Engineer: The target is a DUF1059 domain-containing protein from unclassified Acidobacteriota: MAKVLKCGEVFAGCDTVIYGKDEDEVLAKEEQHARDDHNMTMIPMDTIKEMANHIQDGAQPRRRWFGFR

The starting binder is an antibody Fv, with its heavy chain (HC) and light chain (LC) each numbered sequentially: VH: QVQLVQSGAEVKKPGSSVKVSCKASGGTSNYGRMSWVRQAPGQGLEWMGWIQMVRGTTNYAQKFQGRVIITADESSNTAYMELNSLKSEDTAVYYCAKSVLIYKKEGGEYYLIYFDIWGQGTMVTVSS VL: DIVLTQTPLSLPVSLGDQASISCRSSQSLVDDDGDTELHWYLQKPGQSPKLLIYKGSNRASGVPDRFSGSGSGTDFTLKISRVEAEDLGVYFCSQSIRKPPYTFGAGTKLELK

Computed backbone of the complex, before any changes:
């Protein structure tokens, strides 16, 4: 079961949904997203801990094998 | 890029304990897992366990359960591995290794790799 | 525990040779998302391991394109198209499928004839 973080729960107005195979991957991806798209060079540890509380179980769309479906 | 610097070599007697430190510095982020992996002389790599840096939770390989304690001090960005009741077969180089997010251009996806950045290693010698 | 069996354990070469290293897994390394959880590391003498190939076939940053990884499921190959002196050392495969313990192959020593 994938782990899911909705960016709008962290940054108001953000429509991005972050998927990862575990909590660590989701947090790493959200941190990168925040750096790239919200100009945050560093997310404070207390903020990261709060983000972790918003991570939910969910389904991630699978990457397709090219063209065979 | 993150760099991991470990404490210096140690010589220990059987039955004693060792505590090795691993300080992370540099880079723009380091929330993830810090693993400890050892390598006996002339041997391969053996995963001992890890700590999840955000929550402080640990997972230990069954072989080391009860003898290994992995901790972290987030204020100093330092992880520690303590191995108790040392035996001569615990003589090894001990490495810390950190998970890192890697971008794959093909497909536009990030992947978390658990053993990407490695410390320089700490030689622990157990002899009488 | 998942066993990774590397062959050969020692691979003598001349500079400029092509080299091929095999890693066989006791279980499939394809996860529920279809990702391959097999990685390759190079450990040069006196150094710590360095990531070379991740997720079966992806070169890590700074790794020359003479290195390539291939394979599927349980059988994996690392190839070096033209061995250079800086490529000498011990190559390990590693798996990170699902949950620990994560295991490593015994290593393949790439050395000069």
């Amino acid at each position: 079961m994938a782990k899911v973080l909705k960016c709008g729960e962290v940054f108001a107005g953000c429509d991005t949904v972050i998927y990862g195979k575990d909590e660590d991957e989701v947090l790493a991806k959200e941190e990168q997203h925040a750096r790239d798209d919200h100009n945050m060079t560093m997310i404070p540890m207390d903020t990261i801990k709060e983000m972790a509380n918003h991570i939910q179980d969910g389904a991630q769309p699978r990457r397709r094998w090219f063209g065979f479906r | 890029q993150v760099q991991l610097v470990q404490s210096g070599a140690e010589v220990k007697k059987p039955g004693s304990s060792v505590k090795v430190s691993c300080k992370a510095s540099g880079g723009t982020s380091n929330y993830g897992r810090m693993s400890w992996v050892r390598q006996a002389p002339g041997q391969g790599l053996e995963w001992m366990g890890w700590i999840q840096m955000v929550r402080g939770t640990t997972n230990y390989a069954q072989k080391f359960q009860g003898r290994v304690i992995i901790t972290a001090d987030e204020s100093s960005n330092t992880a520690y591995m303590e191995l108790n009741s040392l035996k001569s077969e615990d003589t090894a180089v001990y490495y810390c290794a950190k998970s890192v997010l890697i971008y794959k251009k093909e497909g536009g996806e990030y992947y978390l790799i658990y053993f990407d950045i490695w410390g320089q290693g700490t030689m622990v010698t157990v002899s009488s | 525990d998942i066993v990774l069996t590397q062959t050969p354990l020692s691979l003598p070469v001349s500079l400029g040779d092509q080299a091929s290293i095999s890693c066989r897994s006791s279980q499939s390394l394809v996860d529920d998302d279809g990702d391959t959880e097999l990685h390759w590391y190079l450990q040069k003498p006196g150094q710590s391991p360095k990531l070379l190939i991740y997720k079966g076939s992806n070169r890590a940053s700074g790794v020359p394109d003479r290195f390539s990884g291939s394979g599927s499921g349980t059988d994996f190959t690392l190839k070096i198209s033209r061995v250079e002196a800086e490529d000498l050392g011990v190559y390990f495969c590693s798996q990170s499928i699902r949950k620990p313990p994560y295991t490593f192959g015994a290593g393949t020593k790439l050395e000069l004839k």

Where does it sit?

Analyst: On a mostly helical surface. The HC loops meet the target's acidic D22, E23, D24, E25 and E31, its basic K29 and R35, and a hydrophobic patch around M45 and I48. Every structure here, and every gain, loss or tie, is computed rather than measured.

Engineer: The first step is HC T28->N/M53->R/G56->D/Y111->H. T28 in CDR-H1 hydrogen-bonds to target R35, Y111 grazes target E25, and the other two have no steady contact. Is this predicted to be a better or worse binder?

Analyst: Better, and it becomes the baseline. N28 keeps the backbone hydrogen bond to R35 and rests against it, while H111 still grazes E25. In CDR-H2, R53 and D56 just reach target M45 and K49. Charge complementarity at D56 may help, but no substitution is isolated.

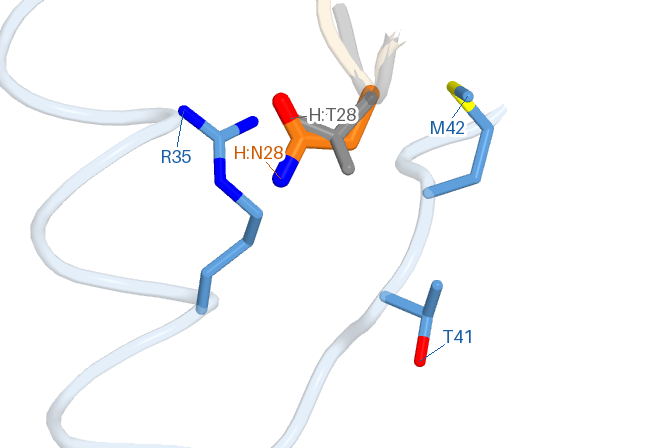
HC T28->N beside target R35, T41 and M42, with the old side chain gray, the new one orange and target residues blue. Throughout, dashed lines are the polar contacts of just the one model drawn; a bond that most other predictions lack is treated as absent in the text.

Engineer: In CDR-H3, HC L101 lies against target A28 and K29, and G107 brushes target R63. What does HC L101->N/G107->D do to predicted binding?

Analyst: It weakens it sharply, so the baseline stays. No reliable pose emerges. A polar amide may suit that helix face poorly, though replacing a flexible glycine could also disturb the loop.

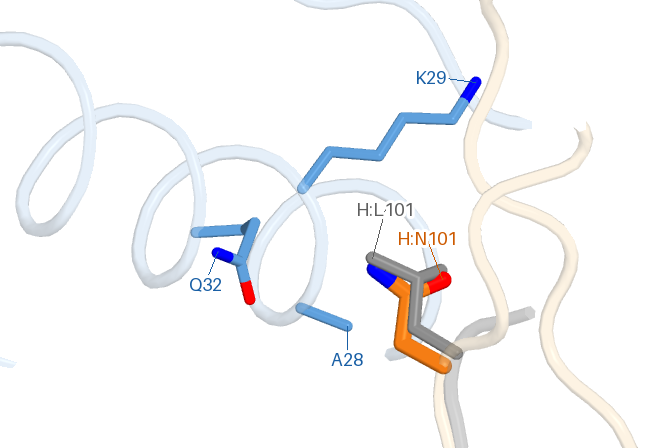
HC L101->N with target A28, K29 and Q32.

Engineer: HC N30 lightly touches target E31, M42, I43, M45 and I48, and LC E37 grazes target K21. Is HC N30->Y with LC E37->D modelled as stronger or weaker than the baseline?

Analyst: Much weaker, and it is dropped. The model cannot place it with confidence. One side chain grows and the other shortens, but those faint contacts don't explain the loss.

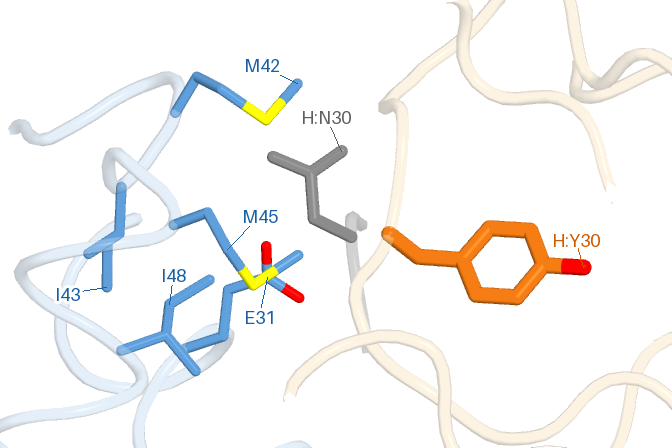
HC N30->Y laid onto the earlier pose, with target E31, M42, I43, M45 and I48.

Engineer: HC E109 and H111 only skim target R63 and E25, respectively. Is HC E109->D/H111->W expected to bind more tightly or loosely?

Analyst: More loosely, so we keep the baseline. W111 packs against target F68, but D109 has no steady partner. HC Y31 loses target I48, and HC E74 comes near the like-charged target D46. Those costs may outweigh the new aromatic contact.

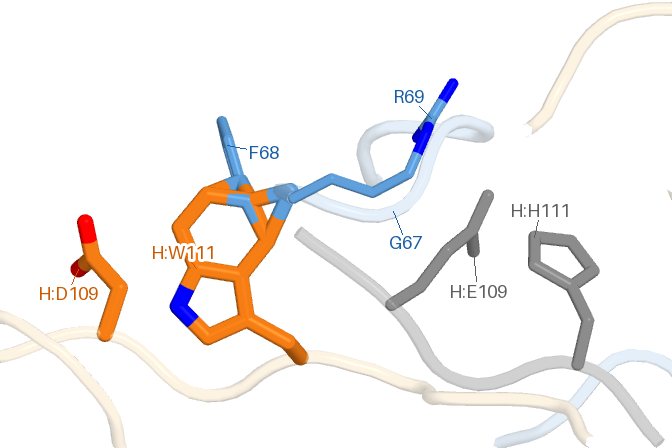
HC H111->W and E109->D near target G67, F68 and R69, with the old binder laid onto the new pose.

Engineer: HC Q52 packs against and hydrogen-bonds to target D24, while Y110 lies on target K29 and Q32. Would you call HC Q52->N/Y110->W stronger or weaker in the model?

Analyst: Stronger, and both carry forward. W110 covers the same two residues, plausibly better with its broader ring. N52 only grazes target E23, but HC Y31 picks up a hydrogen bond to D24. HC L112 lets go of target E25. Either substitution could account for the gain.

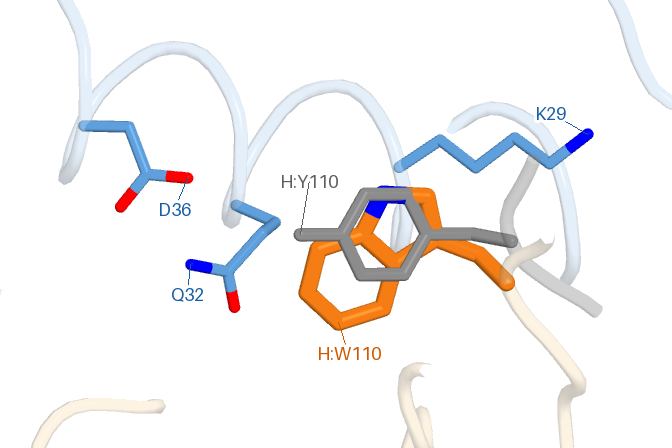
HC Y110->W with target K29, Q32 and D36.

Engineer: HC R55 in CDR-H2 forms a salt bridge with target E23, packs against target A52 and hydrogen-bonds to its backbone. Is predicted binding lower or higher after HC R55->L?

Analyst: Far lower, and the baseline stands. Leucine touches E23 but offers neither charge nor a side-chain hydrogen bond. The pose shifts, and CDR-H1 loses contacts with target R35, E31 and M42, suggesting that the arginine helps position the whole binder.

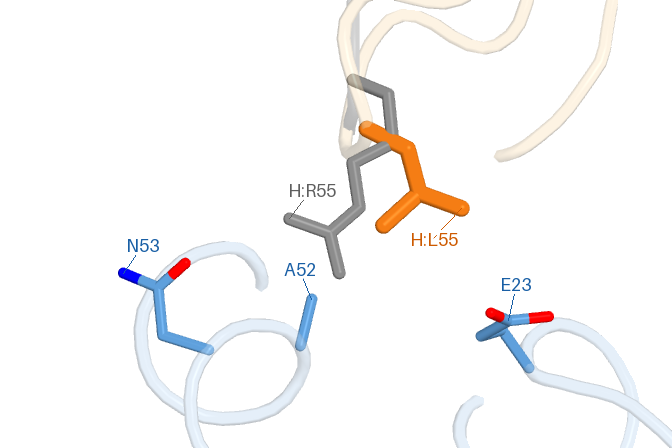
HC R55->L with target E23, A52 and N53.

Engineer: With R55 again holding target E23 and A52, does HC R55->P make a better or worse predicted binder?

Analyst: A much worse one, with no dependable pose, so it is discarded. Proline cannot supply those polar bonds and may also strain the loop.

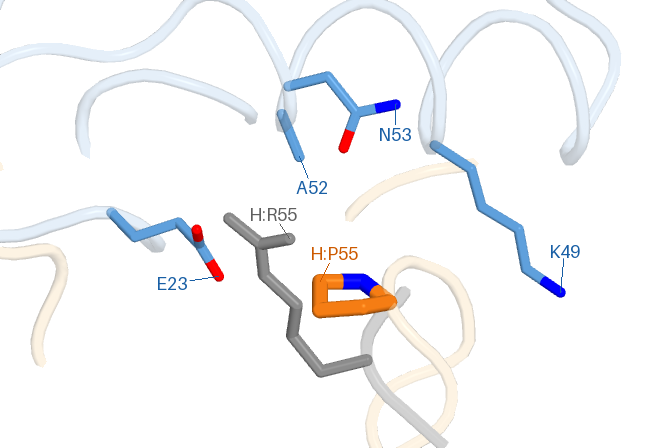
HC R55->P laid onto the earlier pose, with target E23, K49, A52 and N53.

Engineer: LC D31 in CDR-L1 pairs with target K21, as HC R55 does with target E23. What does HC R55->S with LC D31->T do to computed binding?

Analyst: It weakens it greatly, and neither is kept. The placement becomes uncertain. Two short, neutral side chains remove two salt bridges at once, so the separate cost of changing D31 is unknown.

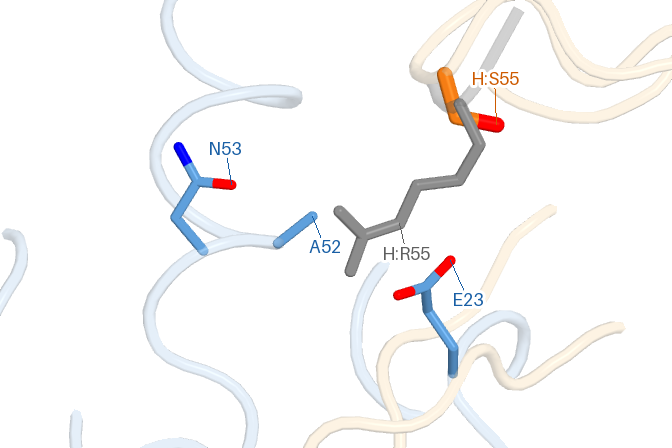
HC R55->S laid onto the earlier pose, with target E23, A52 and N53.

Engineer: Neither HC G32 in CDR-H1 nor D116 in CDR-H3 has a steady target contact. Is HC G32->K/D116->A predicted to be stronger or weaker?

Analyst: Stronger, making it the baseline. K32 lays its hydrocarbon stem against target L27 and I48 and forms a salt bridge with target E31. HC L112 regains target E25, although HC N28, S29 and N30 lose hydrogen bonds. A116 still touches nothing steadily, so lysine is the likelier contributor, though it isn't tested alone.

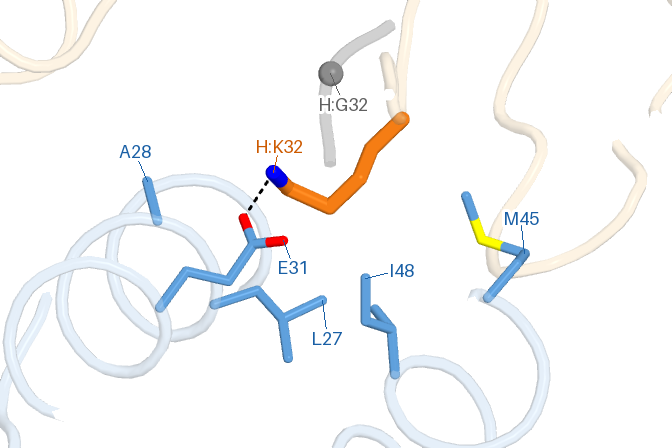
HC G32->K with target L27, A28, E31, M45 and I48.

Engineer: HC R55 now hydrogen-bonds to target N53 as well as holding E23 and A52. Is HC R55->H a tighter or looser binder in the model?

Analyst: Far looser, and arginine stays. No convincing pose appears. Histidine is shorter and mostly uncharged, so it probably cannot span those partners.

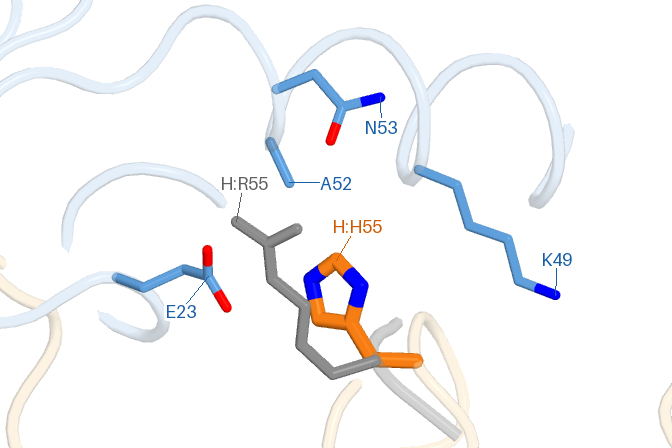
HC R55->H laid onto the earlier pose, with target E23, K49, A52 and N53.

Engineer: Starting from those same three contacts, would you expect HC R55->I to be stronger or weaker?

Analyst: Much weaker by prediction, again without a trustworthy pose, and the baseline holds. As with leucine, hydrophobic bulk seems unable to replace a long, charged hydrogen-bond donor.

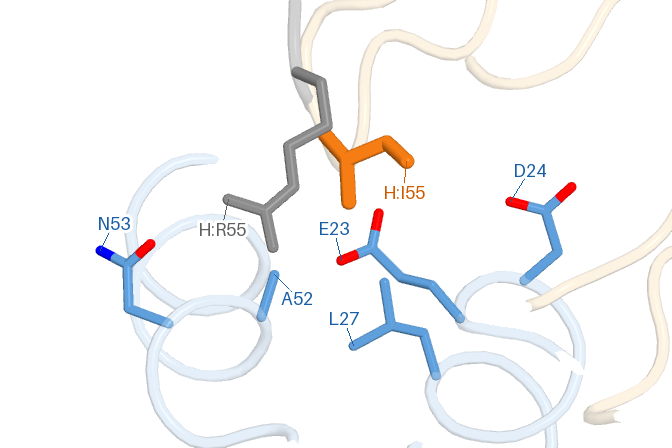
HC R55->I laid onto the earlier pose, with target E23, D24, L27, A52 and N53.

Engineer: HC R33 in CDR-H1 forms a salt bridge with target D24. Is computed binding lower or higher after HC R33->K?

Analyst: Higher, and this single substitution joins the baseline. K33 keeps the bridge and also packs against D24. HC N30 gains a hydrogen bond to the target I43 backbone and HC K32 settles against target E31, while HC L112 loses its bond to target E25. The slimmer cation may let the loop seat more closely.

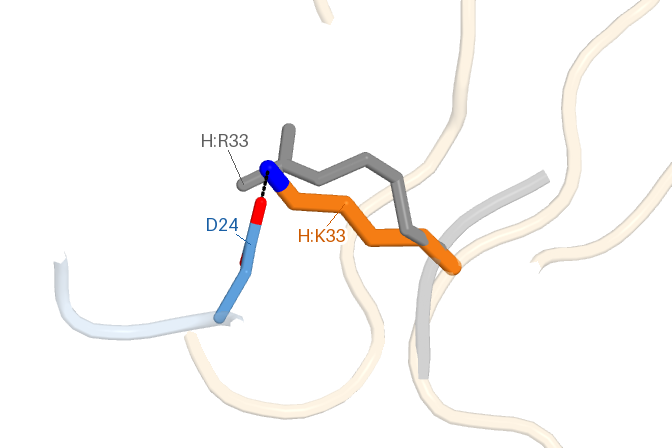
HC R33->K with target D24.

Engineer: HC Y31 now just brushes target M45, and LC D33 skims target K21 and Q60. Does HC Y31->F with LC D33->E make a better or worse predicted binder?

Analyst: Neither; it stays comparable and isn't adopted. F31 still brushes M45, and E33 adds only a faint touch on target R63. These conservative changes apparently alter little at such marginal contacts.

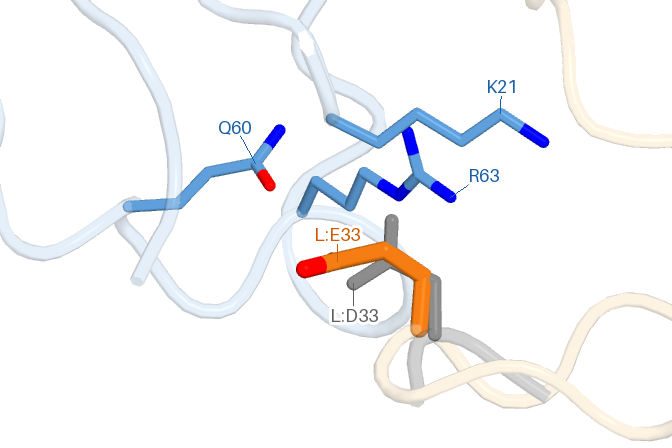
LC D33->E with target K21, Q60 and R63.

Engineer: HC L112 and Y114 both pack against target D24, and Y114 hydrogen-bonds to it. HC S29 has no steady contact, and LC D33 skims target K21 and Q60. What does HC S29->A/L112->G/Y114->F with LC D33->N do to modelled binding?

Analyst: It weakens it severely, and all four are dropped. A29, G112 and F114 make no steady contact, while N33 rests on K21. The pose shifts, moving HC W110 onto target K21 and E25 and costing packing at HC K32, K33 and V54. Losing the leucine and the tyrosine hydroxyl around D24 is a plausible cause, but it isn't isolated.

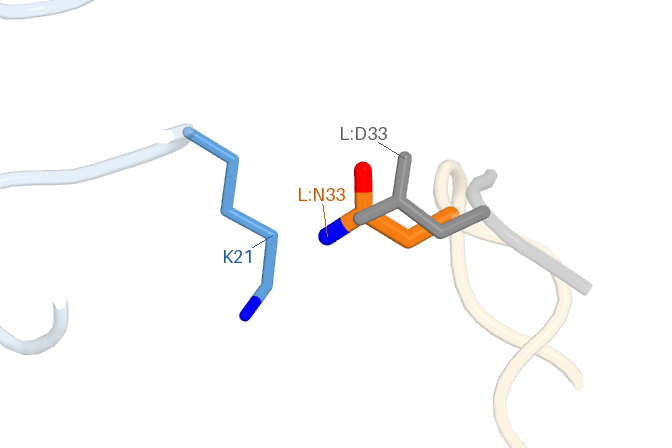
LC D33->N with target K21, the old binder laid onto the new pose.

Engineer: HC N30 hydrogen-bonds to the target I43 backbone, and Y31 brushes target M45. Is HC N30->Y/Y31->F predicted to be stronger or weaker?

Analyst: About on par, so the baseline is unchanged. Y30 trades that bond for packing against target M42 and I43, and F31 still grazes M45. HC N28 gains a backbone bond to M42, while HC K32 loses packing on target E31. Tyrosine is tolerated here, so its earlier setback may reflect LC E37->D or the different surrounding sequence.

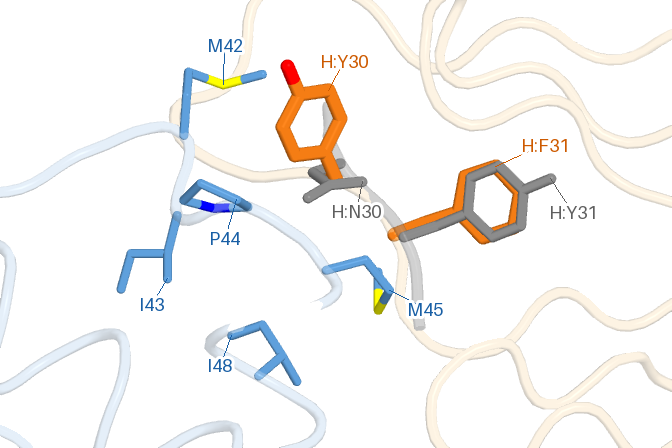
HC N30->Y/Y31->F with target M42, I43, P44, M45 and I48.

Engineer: Which design comes out best overall?

Analyst: The one carrying HC T28->N/G32->K/R33->K/Q52->N/M53->R/G56->D/Y110->W/Y111->H/D116->A. It is predicted to bind far better than the start, with a confidently modelled interface: VH: QVQLVQSGAEVKKPGSSVKVSCKASGGNSNYKKMSWVRQAPGQGLEWMGWINRVRDTTNYAQKFQGRVIITADESSNTAYMELNSLKSEDTAVYYCAKSVLIYKKEGGEWHLIYFAIWGQGTMVTVSS VL: DIVLTQTPLSLPVSLGDQASISCRSSQSLVDDDGDTELHWYLQKPGQSPKLLIYKGSNRASGVPDRFSGSGSGTDFTLKISRVEAEDLGVYFCSQSIRKPPYTFGAGTKLELK

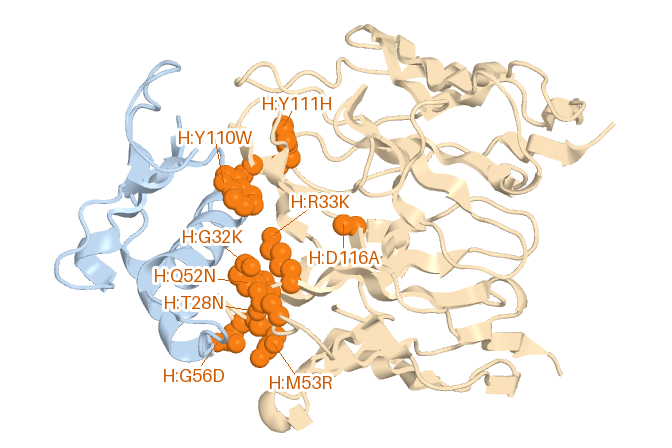
The final complex, with the target pale blue, the binder pale orange and side chains that differ from the start as orange spheres.

Engineer: What does this target want from a binder?

Analyst: The predictions favor long cations facing its acidic residues: HC R55 on target E23, also reaching A52 and N53, HC K33 on D24, where lysine outperforms arginine, and HC K32 on E31. They favor hydrophobic packing alongside, with HC V54 on target L27 and I48, and HC L101 and W110 across target K29 and Q32. HC L112 and the Y114 hydroxyl complete the hold on D24.

Acidic side chains meet the target's lysines, HC D56 at K49 and LC D31 and E37 at K21, although support for these comes only from combined substitutions. HC positions 30 and 31 and LC position 33 allow some latitude. The predictions argue most clearly against replacing HC R55, and more tentatively against shrinking the CDR-H3 leucines, removing the Y114 hydroxyl, or trimming the LC acids that pair with target K21.